The surface covered by the binder ran across the largely hydrophobic strands of a thioredoxin domain-containing protein from unclassified Betaproteobacteria, and out onto the helices and loops beside them.

The target sequence: MVLVNFWATWCEPCRDEMPGIERLRRSLEGRPFAVLAVNLAEPPSRIRAFLEKMPLGFPVLLDRDTAAAKAWKARILPASFLIGADGRIRYSTVGELDWSQDTVRRAVVALLPR

The starting minibinder, 71 residues long: QISFEFFIIAFILVMLSQYEEKGLSDDEKKRYELIIGKKTYSFEVSRKDLPESVKKFLDELGDDLFKFINQ

Folding the sequences together gives this model.
Amino acid sequence: MVLVNFWATWCEPCRDEMPGIERLRRSLEGRPFAVLAVNLAEPPSRIRAFLEKMPLGFPVLLDRDTAAAKAWKARILPASFLIGADGRIRYSTVGELDWSQDTVRRAVVALLPR
Amino acid sequence: QISFEFFIIAFILVMLSQYEEKGLSDDEKKRYELIIGKKTYSFEVSRKDLPESVKKFLDELGDDLFKFINQ
């Protein structure tokens, strides 16, 4: 399962949820779970400067022209998608979520392949 | 290992959506940039070559990406 997260460094609720996403990722190490962050319209230097202040254990794909954000309808940030092994969206959400809270984490674990 | 395969699928889905949104032909190349830790990696690929090129690119990153996502 992959958490695809659309974000930007200027987006305060994006920044606020990232520590919870990182905690979820660490709690699921060794399980079939990964995070792919998709950054909207920012150059690599700005993203790296942010990551120096907030180190994260997941890669960032650049969406410089926002083509992916438009295609996924991630107009309001943060926007997150849980993608199954079959490439299907199992859940999507808009706005800040504490991904490390027990109810959310258990829901994610329930969707993992056995 | 299994997280890596799922990451490849999600990566390809995001990239395909970019080709479709921009209306690029199967032969038109688009540059992709990926930040892993403090390093930036880039590659160019057309839609027709996307699955093979992503696998090759991520295989070439191999140890760096694998270590990063499994820390």
């Amino acid at each position: 399962m992959v958490l695809v997260n659309f974000w930007a460094t200027w987006c305060e609720p994006c920044r606020d949820e990232m520590p919870g996403i990182e905690r979820l990722r660490r709690s699921l190490e060794g399980r079939p779970f990964a995070v792919l962050a998709v950054n909207l319209a920012e150059p690599p230097s700005r993203i790296r400067a942010f990551l120096e202040k907030m180190p994260l254990g997941f890669p960032v794909l650049l969406d410089r022209d926002t083509a992916a954000a438009k295609a996924w309808k991630a107009r309001i940030l943060p926007a997150s998608f849980l993608i199954g092994a079959d490439g299907r969206i199992r859940y999507s959400t808009v706005g800040e979520l504490d991904w490390s809270q027990d109810t959310v984490r258990r829901a994610v674990v329930a969707l993992l392949p056995r | 290992q299994i997280s890596f395969e799922f990451f490849i699928i999600a990566f390809i889905l995001v990239m395909l959506s970019q080709y479709e949104e921009k209306g690029l032909s199967d032969d038109e190349k688009k540059r992709y940039e990926l930040i892993i830790g403090k390093k930036t990696y880039s590659f160019e690929v057309s839609r027709k070559d996307l699955p093979e090129s992503v696998k090759k690119f991520l295989d070439e990153l191999g140890d760096d990406l694998f270590k990063f996502i499994n820390q």

All structures and binding changes here were computed, not measured. The binder laid its first helix over the target's strands and paired its first strand with target Val60 and Leu62. Each round made substitutions in the reference, the best design so far.

Round 1 made Val14→Trp and Glu21→Asp in the first helix. The valine had touched target Val38, Leu61 and Trp72, and the glutamate target Ala67 and Lys70. The predicted verdict was a loss. The binder shifted, and neither new residue held a steady contact. Tryptophan was probably too bulky, though the shorter aspartate may have contributed.

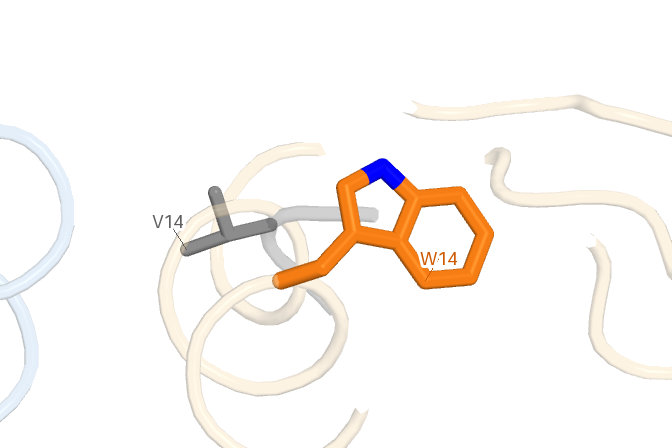
Val14→Trp, with the old binder laid onto the new pose, the old side chain gray and the new orange; target residues, blue in close-ups, were too distant to draw. The close-ups each come from a single predicted structure, whose polar contacts are dashed; the text follows the consensus of the predictions, so the two can differ.

Round 2 combined Glu21→Trp, beside target Ala67 and Lys70, with Leu34→Tyr, where the first strand met target Pro59 and Leu61. The result was predicted to bind about as tightly as the reference and was not kept. In a shifted pose, Trp21 had no steady partner and Tyr34 retained target Leu61. New contacts from binder Phe6 and Val14 may have offset the losses.

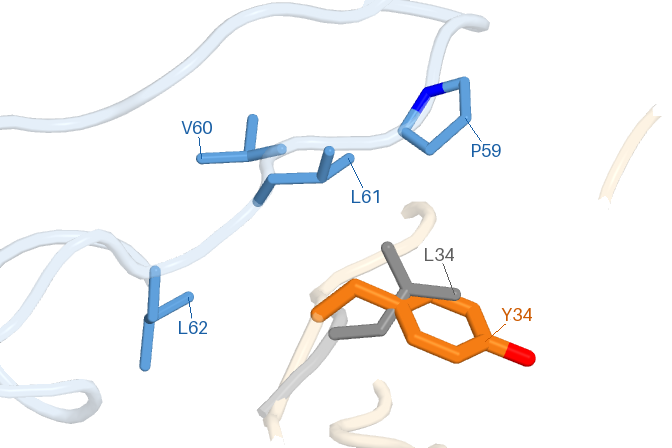
Leu34→Tyr beside target Pro59, Val60, Leu61 and Leu62.

Round 3 brought Ser3→Phe, Phe6→Leu and Glu33→Gln. On the target, the loop serine had hydrogen-bonded to the backbone of Arg31 and Phe33, the phenylalanine had touched Met1, Pro32, Ala85 and Pro113, and the glutamate had paired with Leu62 and salt-bridged Arg64. As modeled, the set impaired binding. The binder moved, Leu6 met target Ala34, and Gln33 kept the strand pairing. Losing the serine's bonds and the salt bridge plausibly hurt.

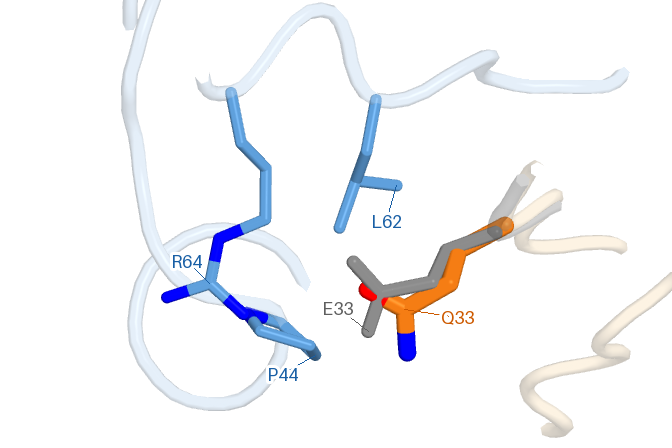
Glu33→Gln with target Pro44, Leu62 and Arg64.

Round 4 tried Phe6→Tyr, near target Pro32, and Val14→Arg, against target Val38, Leu61 and Trp72. Put simply, the binder was predicted to stick far less tightly. Both positions lost steady contact as the pose changed. Burying a charge among hydrophobic residues is costly, making arginine the likelier cause.

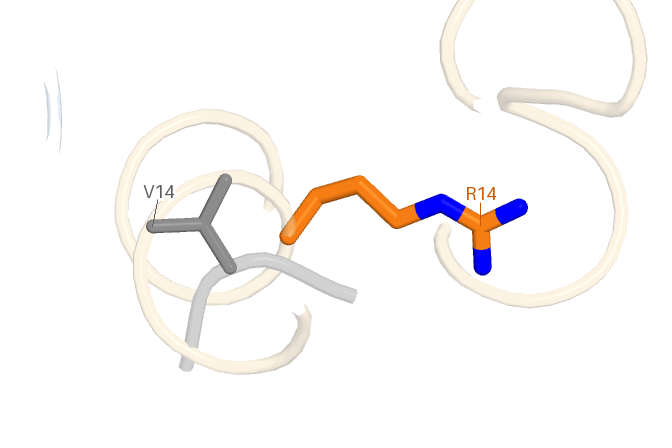
Val14→Arg, with the old binder laid onto the new pose and no target residue near enough to draw.

Round 5 made Ile35→Leu, Thr40→Asp and Ile69→Leu. Ile35 had nestled among target Pro44, Ile47, Arg48 and Leu62, Thr40 in the second strand had hydrogen-bonded to that arginine, and Ile69 in the second helix had touched target Pro59. The computed verdict was a large loss. The binder could not be placed reliably, so contacts offered no explanation.

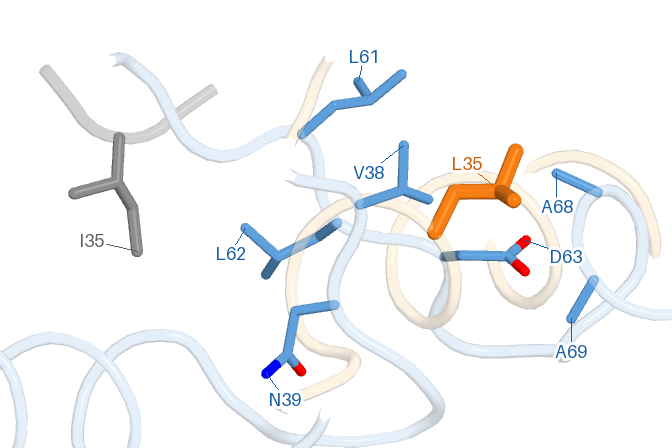
Ile35→Leu, laid onto the earlier pose, with target residues including Val38, Leu61 and Leu62.

Round 6 paired Ile9→Arg with Ser17→Ala in the first helix. The isoleucine had grazed target Ala85 and Gly87, and the serine had hydrogen-bonded to target Trp72. Predicted binding roughly matched the reference, which remained the starting design. Arg9 found no lasting partner and Ala17 only brushed target Ala71, suggesting that the hydrogen bond was dispensable.

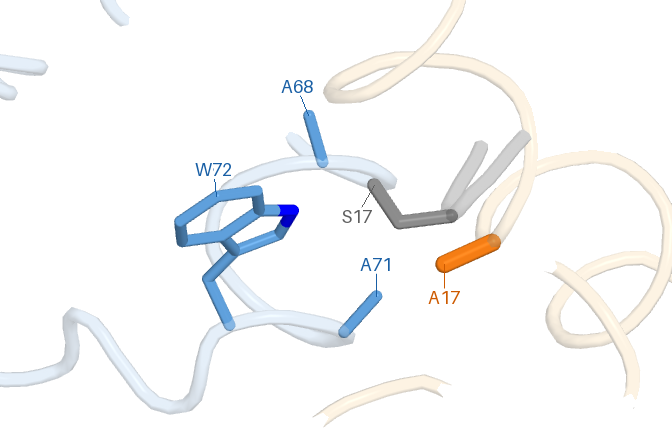
Ser17→Ala with target Ala68, Ala71 and Trp72.

Round 7 introduced Gln18→Ala and Asp26→Ser. The helix glutamine had hydrogen-bonded to target Asp63 and touched target Ala67 and Ala68, while the loop aspartate had no steady partner. The pair enhanced modeled binding and was carried forward. Ala18 still met both alanines, and Ser26 stayed free. A small, helix-favoring residue may have fitted better, although the loop change could also have helped.

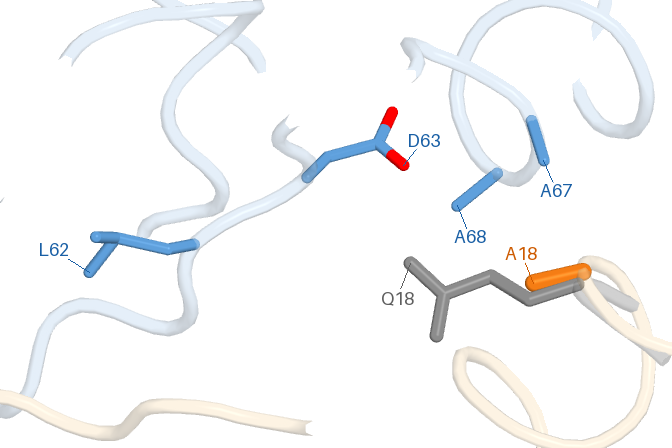
Gln18→Ala with target Leu62, Asp63, Ala67 and Ala68.

Round 8 tested Ile2→Thr, in the loop against target Pro32, and Val14→Ala, against target Leu61 and Trp72. This binder was expected to stick less tightly. It shifted, and neither replacement kept a stable contact. Alanine was probably too small to fill the valine's place.

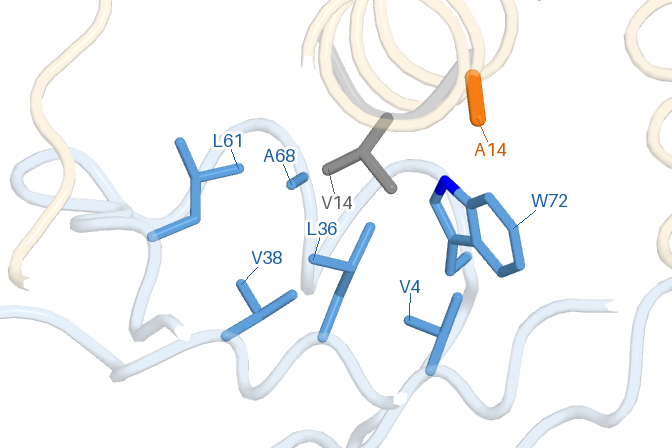
Val14→Ala with target residues including Val4, Leu61 and Trp72.

Round 9 made Ala10→Gly, over target Val2, and Lys30→Pro, where the first strand had salt-bridged target Asp65. The predicted verdict was neutral, and the reference stood. Gly10 only skimmed target Val2 and Leu36, and the salt bridge vanished, so neither original contact seemed essential.

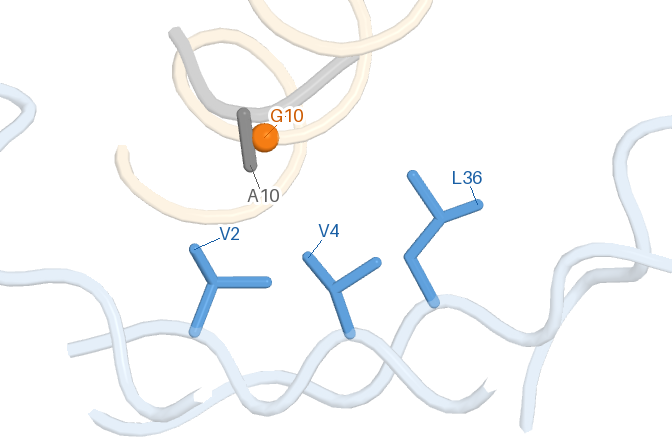
Ala10→Gly with target Val2, Val4 and Leu36.

Round 10 combined Leu13→Lys, Leu34→Glu and Phe68→Val. Leu13 had touched target Gly87, Leu34 target Pro59 and Leu61, and Phe68 the target loop from Gly57 to Pro59. The result was predicted to be a far looser binder, with no dependable pose. Adding charges and removing bulk at these packing sites may together have undone the interface.

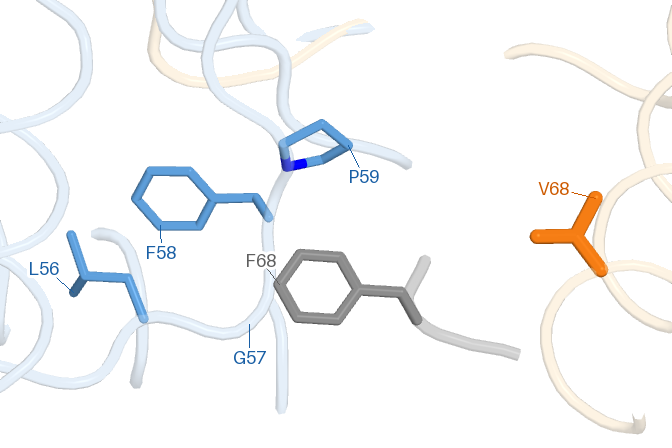
Phe68→Val, laid onto the earlier pose, with target Leu56 through Pro59.

Round 11 brought Val14→Ile, Tyr19→Phe and Tyr32→Phe. The valine had rested on target Leu61 and Trp72, Tyr19 had no steady contact, and Tyr32 had grazed that same leucine. Modeled binding improved, and all three entered the reference. Ile14 additionally reached target Val4, while the phenylalanines gained no contacts. Better filling of the hydrophobic hollow was a likely reason, though no variant isolated it.

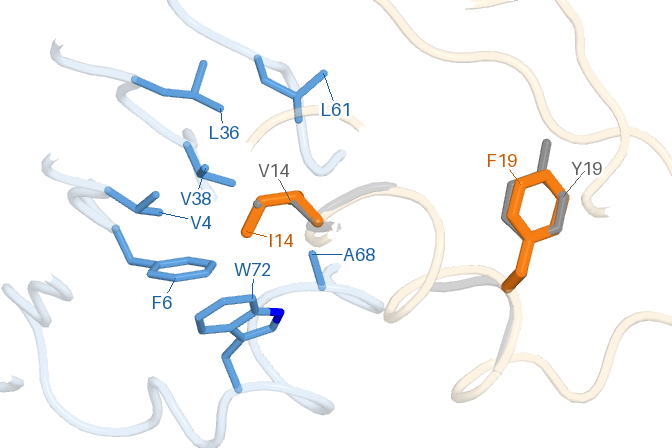
Val14→Ile and Tyr19→Phe with target residues including Val4, Leu61 and Trp72.

Round 12 made Ile36→Leu, at a strand position brushing target Pro59, and Leu61→Ile, at a position in the binder's second helix without steady contact. The binder was predicted to stick more tightly and became the reference. Leu36 now settled against target Pro59, while binder Ile69 left that proline and made a backbone hydrogen bond to target Arg25. Leucine's different branching may have improved the fit, but an indirect effect of Ile61 remained possible.

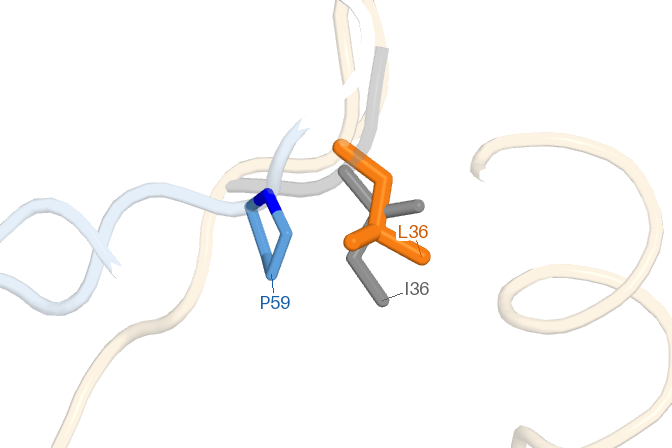
Ile36→Leu beside target Pro59.

Round 13 tried Ile2→Phe and Ile14→Tyr. Ile2 had lightly touched target Arg31 and Phe33, and Ile14 had lain against target Val4, Leu61 and Trp72. The computed verdict was a large loss. Phe2 met target Pro32, while Tyr14 touched target Val38, Leu61, Asp63 and Ala68 and hydrogen-bonded to the target's Leu62 backbone. However, it gave up target Val4 and Trp72, and binder Ala18 lost its packing, suggesting that the ring kept the helix from seating closely.

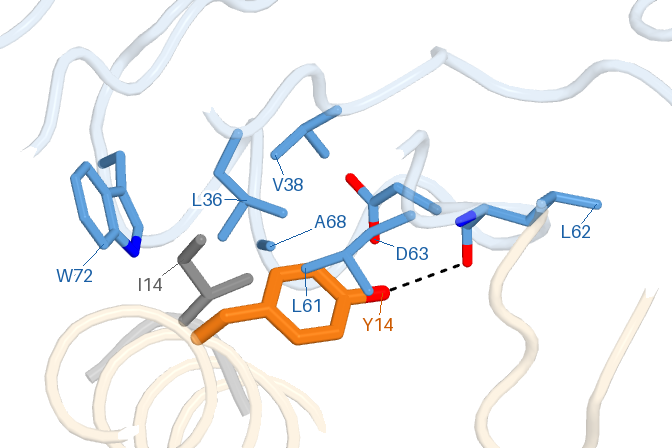
Ile14→Tyr with target residues including Val38, Leu61, Leu62 and Asp63.

Round 14 paired Ile35→Leu with Thr40→Ala, both at positions that had contacted target Pro44 and Arg48. The result was predicted to bind far more loosely, and its placement was uncertain. Leu35 was shared with round 5, hinting that isoleucine's shape mattered, but both rounds also removed Thr40.

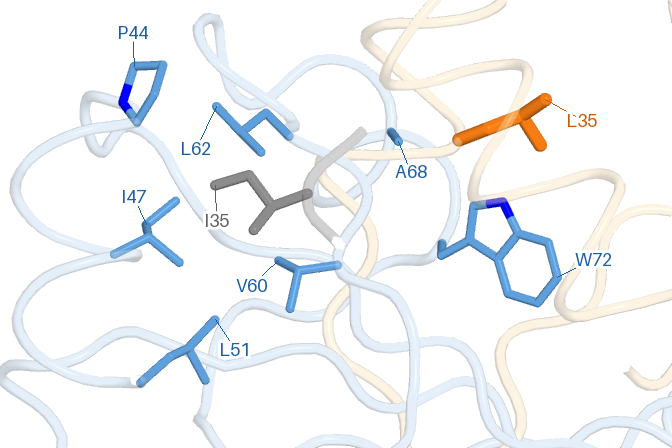
Ile35→Leu, laid onto the earlier pose, with target residues including Pro44, Ile47 and Leu62.

Round 15 introduced Ala10→Val, Met15→Tyr and Glu33→Tyr. On the target, the alanine had touched Val2, the methionine had grazed Leu61, and the glutamate had engaged Leu62 and Arg64. The set impaired modeled binding. Val10 added target Ile83, Tyr15 leaned on target Leu61, and Tyr33 replaced the salt bridge with packing and a hydrogen bond. The added bulk perhaps disturbed the fit elsewhere, since binder Ile14, Lys22 and Thr40 all lost interactions.

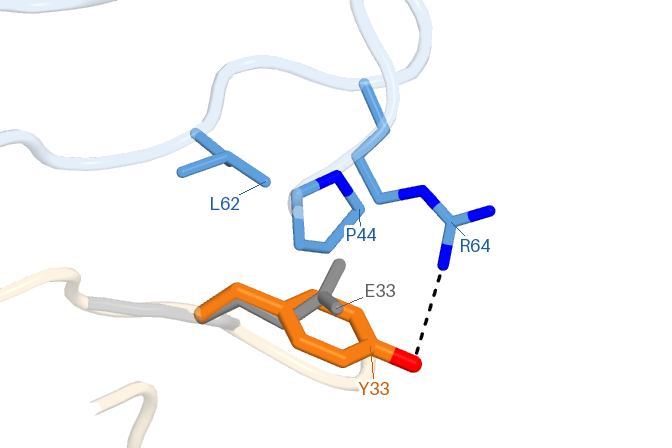
Glu33→Tyr with target Pro44, Leu62 and Arg64.

Round 16 tested Ser17→Leu, at the hydrogen bond to target Trp72, and Ile35→Phe, among target Pro44, Ile47, Arg48 and Leu62. Put simply, the predicted grip weakened. Leu17 lay against the tryptophan, and Phe35 traded packing with target Leu62 for Val60. Binder Thr40 lost target Pro44 and Ile14 lost target Val4, so the larger residues may have displaced their neighbors.

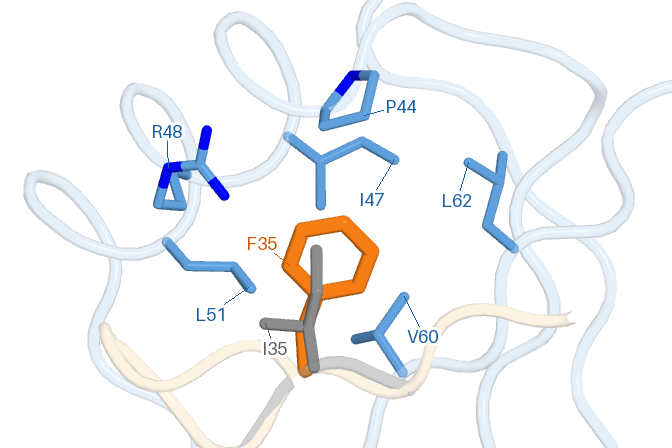
Ile35→Phe with target residues including Pro44, Ile47, Arg48 and Val60.

Round 17 made Gln1→Ala, at the terminus skimming target Gly30, and Glu21→Asn, against target Ala67 and Lys70. The predicted verdict was a loss. Ala1 had no steady partner, and Asn21 hydrogen-bonded to the target's Ala67 backbone but no longer reached the lysine. Lost reach or charge may have mattered, though round 2 had tolerated losing this contact in a different pose.

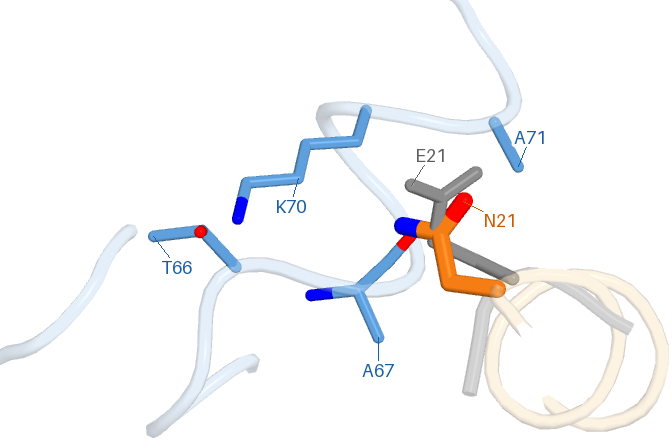
Glu21→Asn with target Thr66, Ala67, Lys70 and Ala71.

Round 18 combined Phe6→Val, Glu21→Tyr and Glu33→Val. Phe6 had touched target Pro32, Glu21 target Ala67 and Lys70, and Glu33 target Leu62 and Arg64. The result was predicted to be a looser binder. Val6 moved to target Met1, Val2 and Ala85, Tyr21 added target Ala71, and Val33 kept the strand pairing. The missing salt bridge to target Arg64, as in rounds 3 and 15, was a plausible cause.

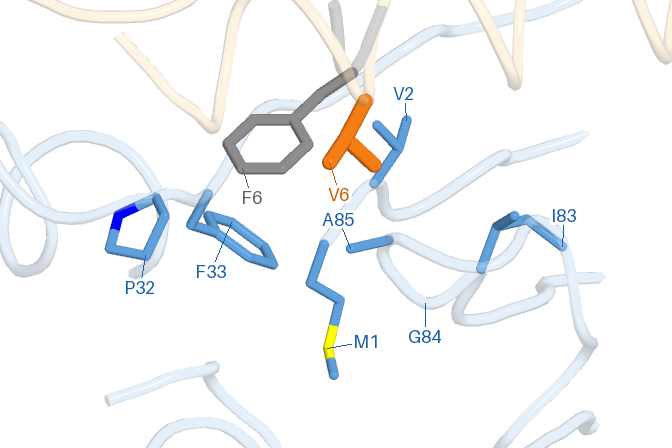
Phe6→Val with target residues including Met1, Val2, Pro32 and Ala85.

The best design came from round 12 and was predicted to bind far better than the start, with a confidently modeled interface. It carried Val14→Ile, Gln18→Ala, Tyr19→Phe, Asp26→Ser, Tyr32→Phe, Ile36→Leu and Leu61→Ile.

Its sequence: QISFEFFIIAFILIMLSAFEEKGLSSDEKKRFELILGKKTYSFEVSRKDLPESVKKFLDEIGDDLFKFINQ

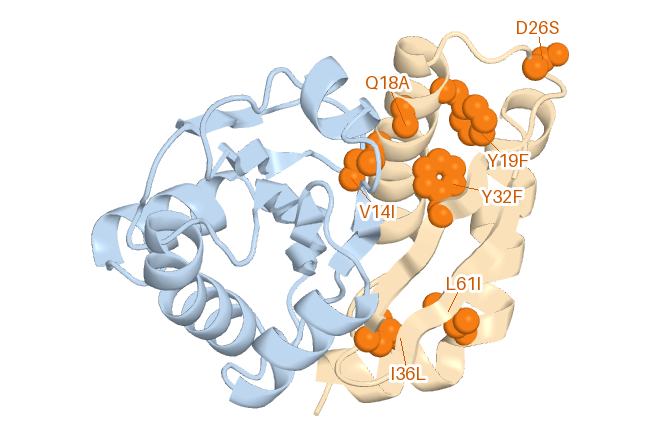
The final complex, with the target pale blue, the binder pale orange and side chains that differ from the start as orange spheres.

Because substitutions always came in groups, preferences at single positions remained inferences. On the binder's first helix, the predictions favored a medium, branched hydrophobic residue at 14, against target Val4, Leu61 and Trp72, along with a small residue at 18, phenylalanine at 6 and glutamate at 21. On its strands, they favored backbone pairing with target Val60 and Leu62, glutamate at 33 facing target Arg64, and Ile35 with Thr40 beside target Pro44 and Arg48. Hydrophobic binder residues Leu34, Leu36 and Phe68 covered target Pro59.

The predictions disfavored designs with a tiny, aromatic or charged residue at binder position 14, charges at 13 and 34, or replacements for Glu33 or Ile35. They generally favored modest adjustments of shape over added bulk, even when that bulk made new contacts.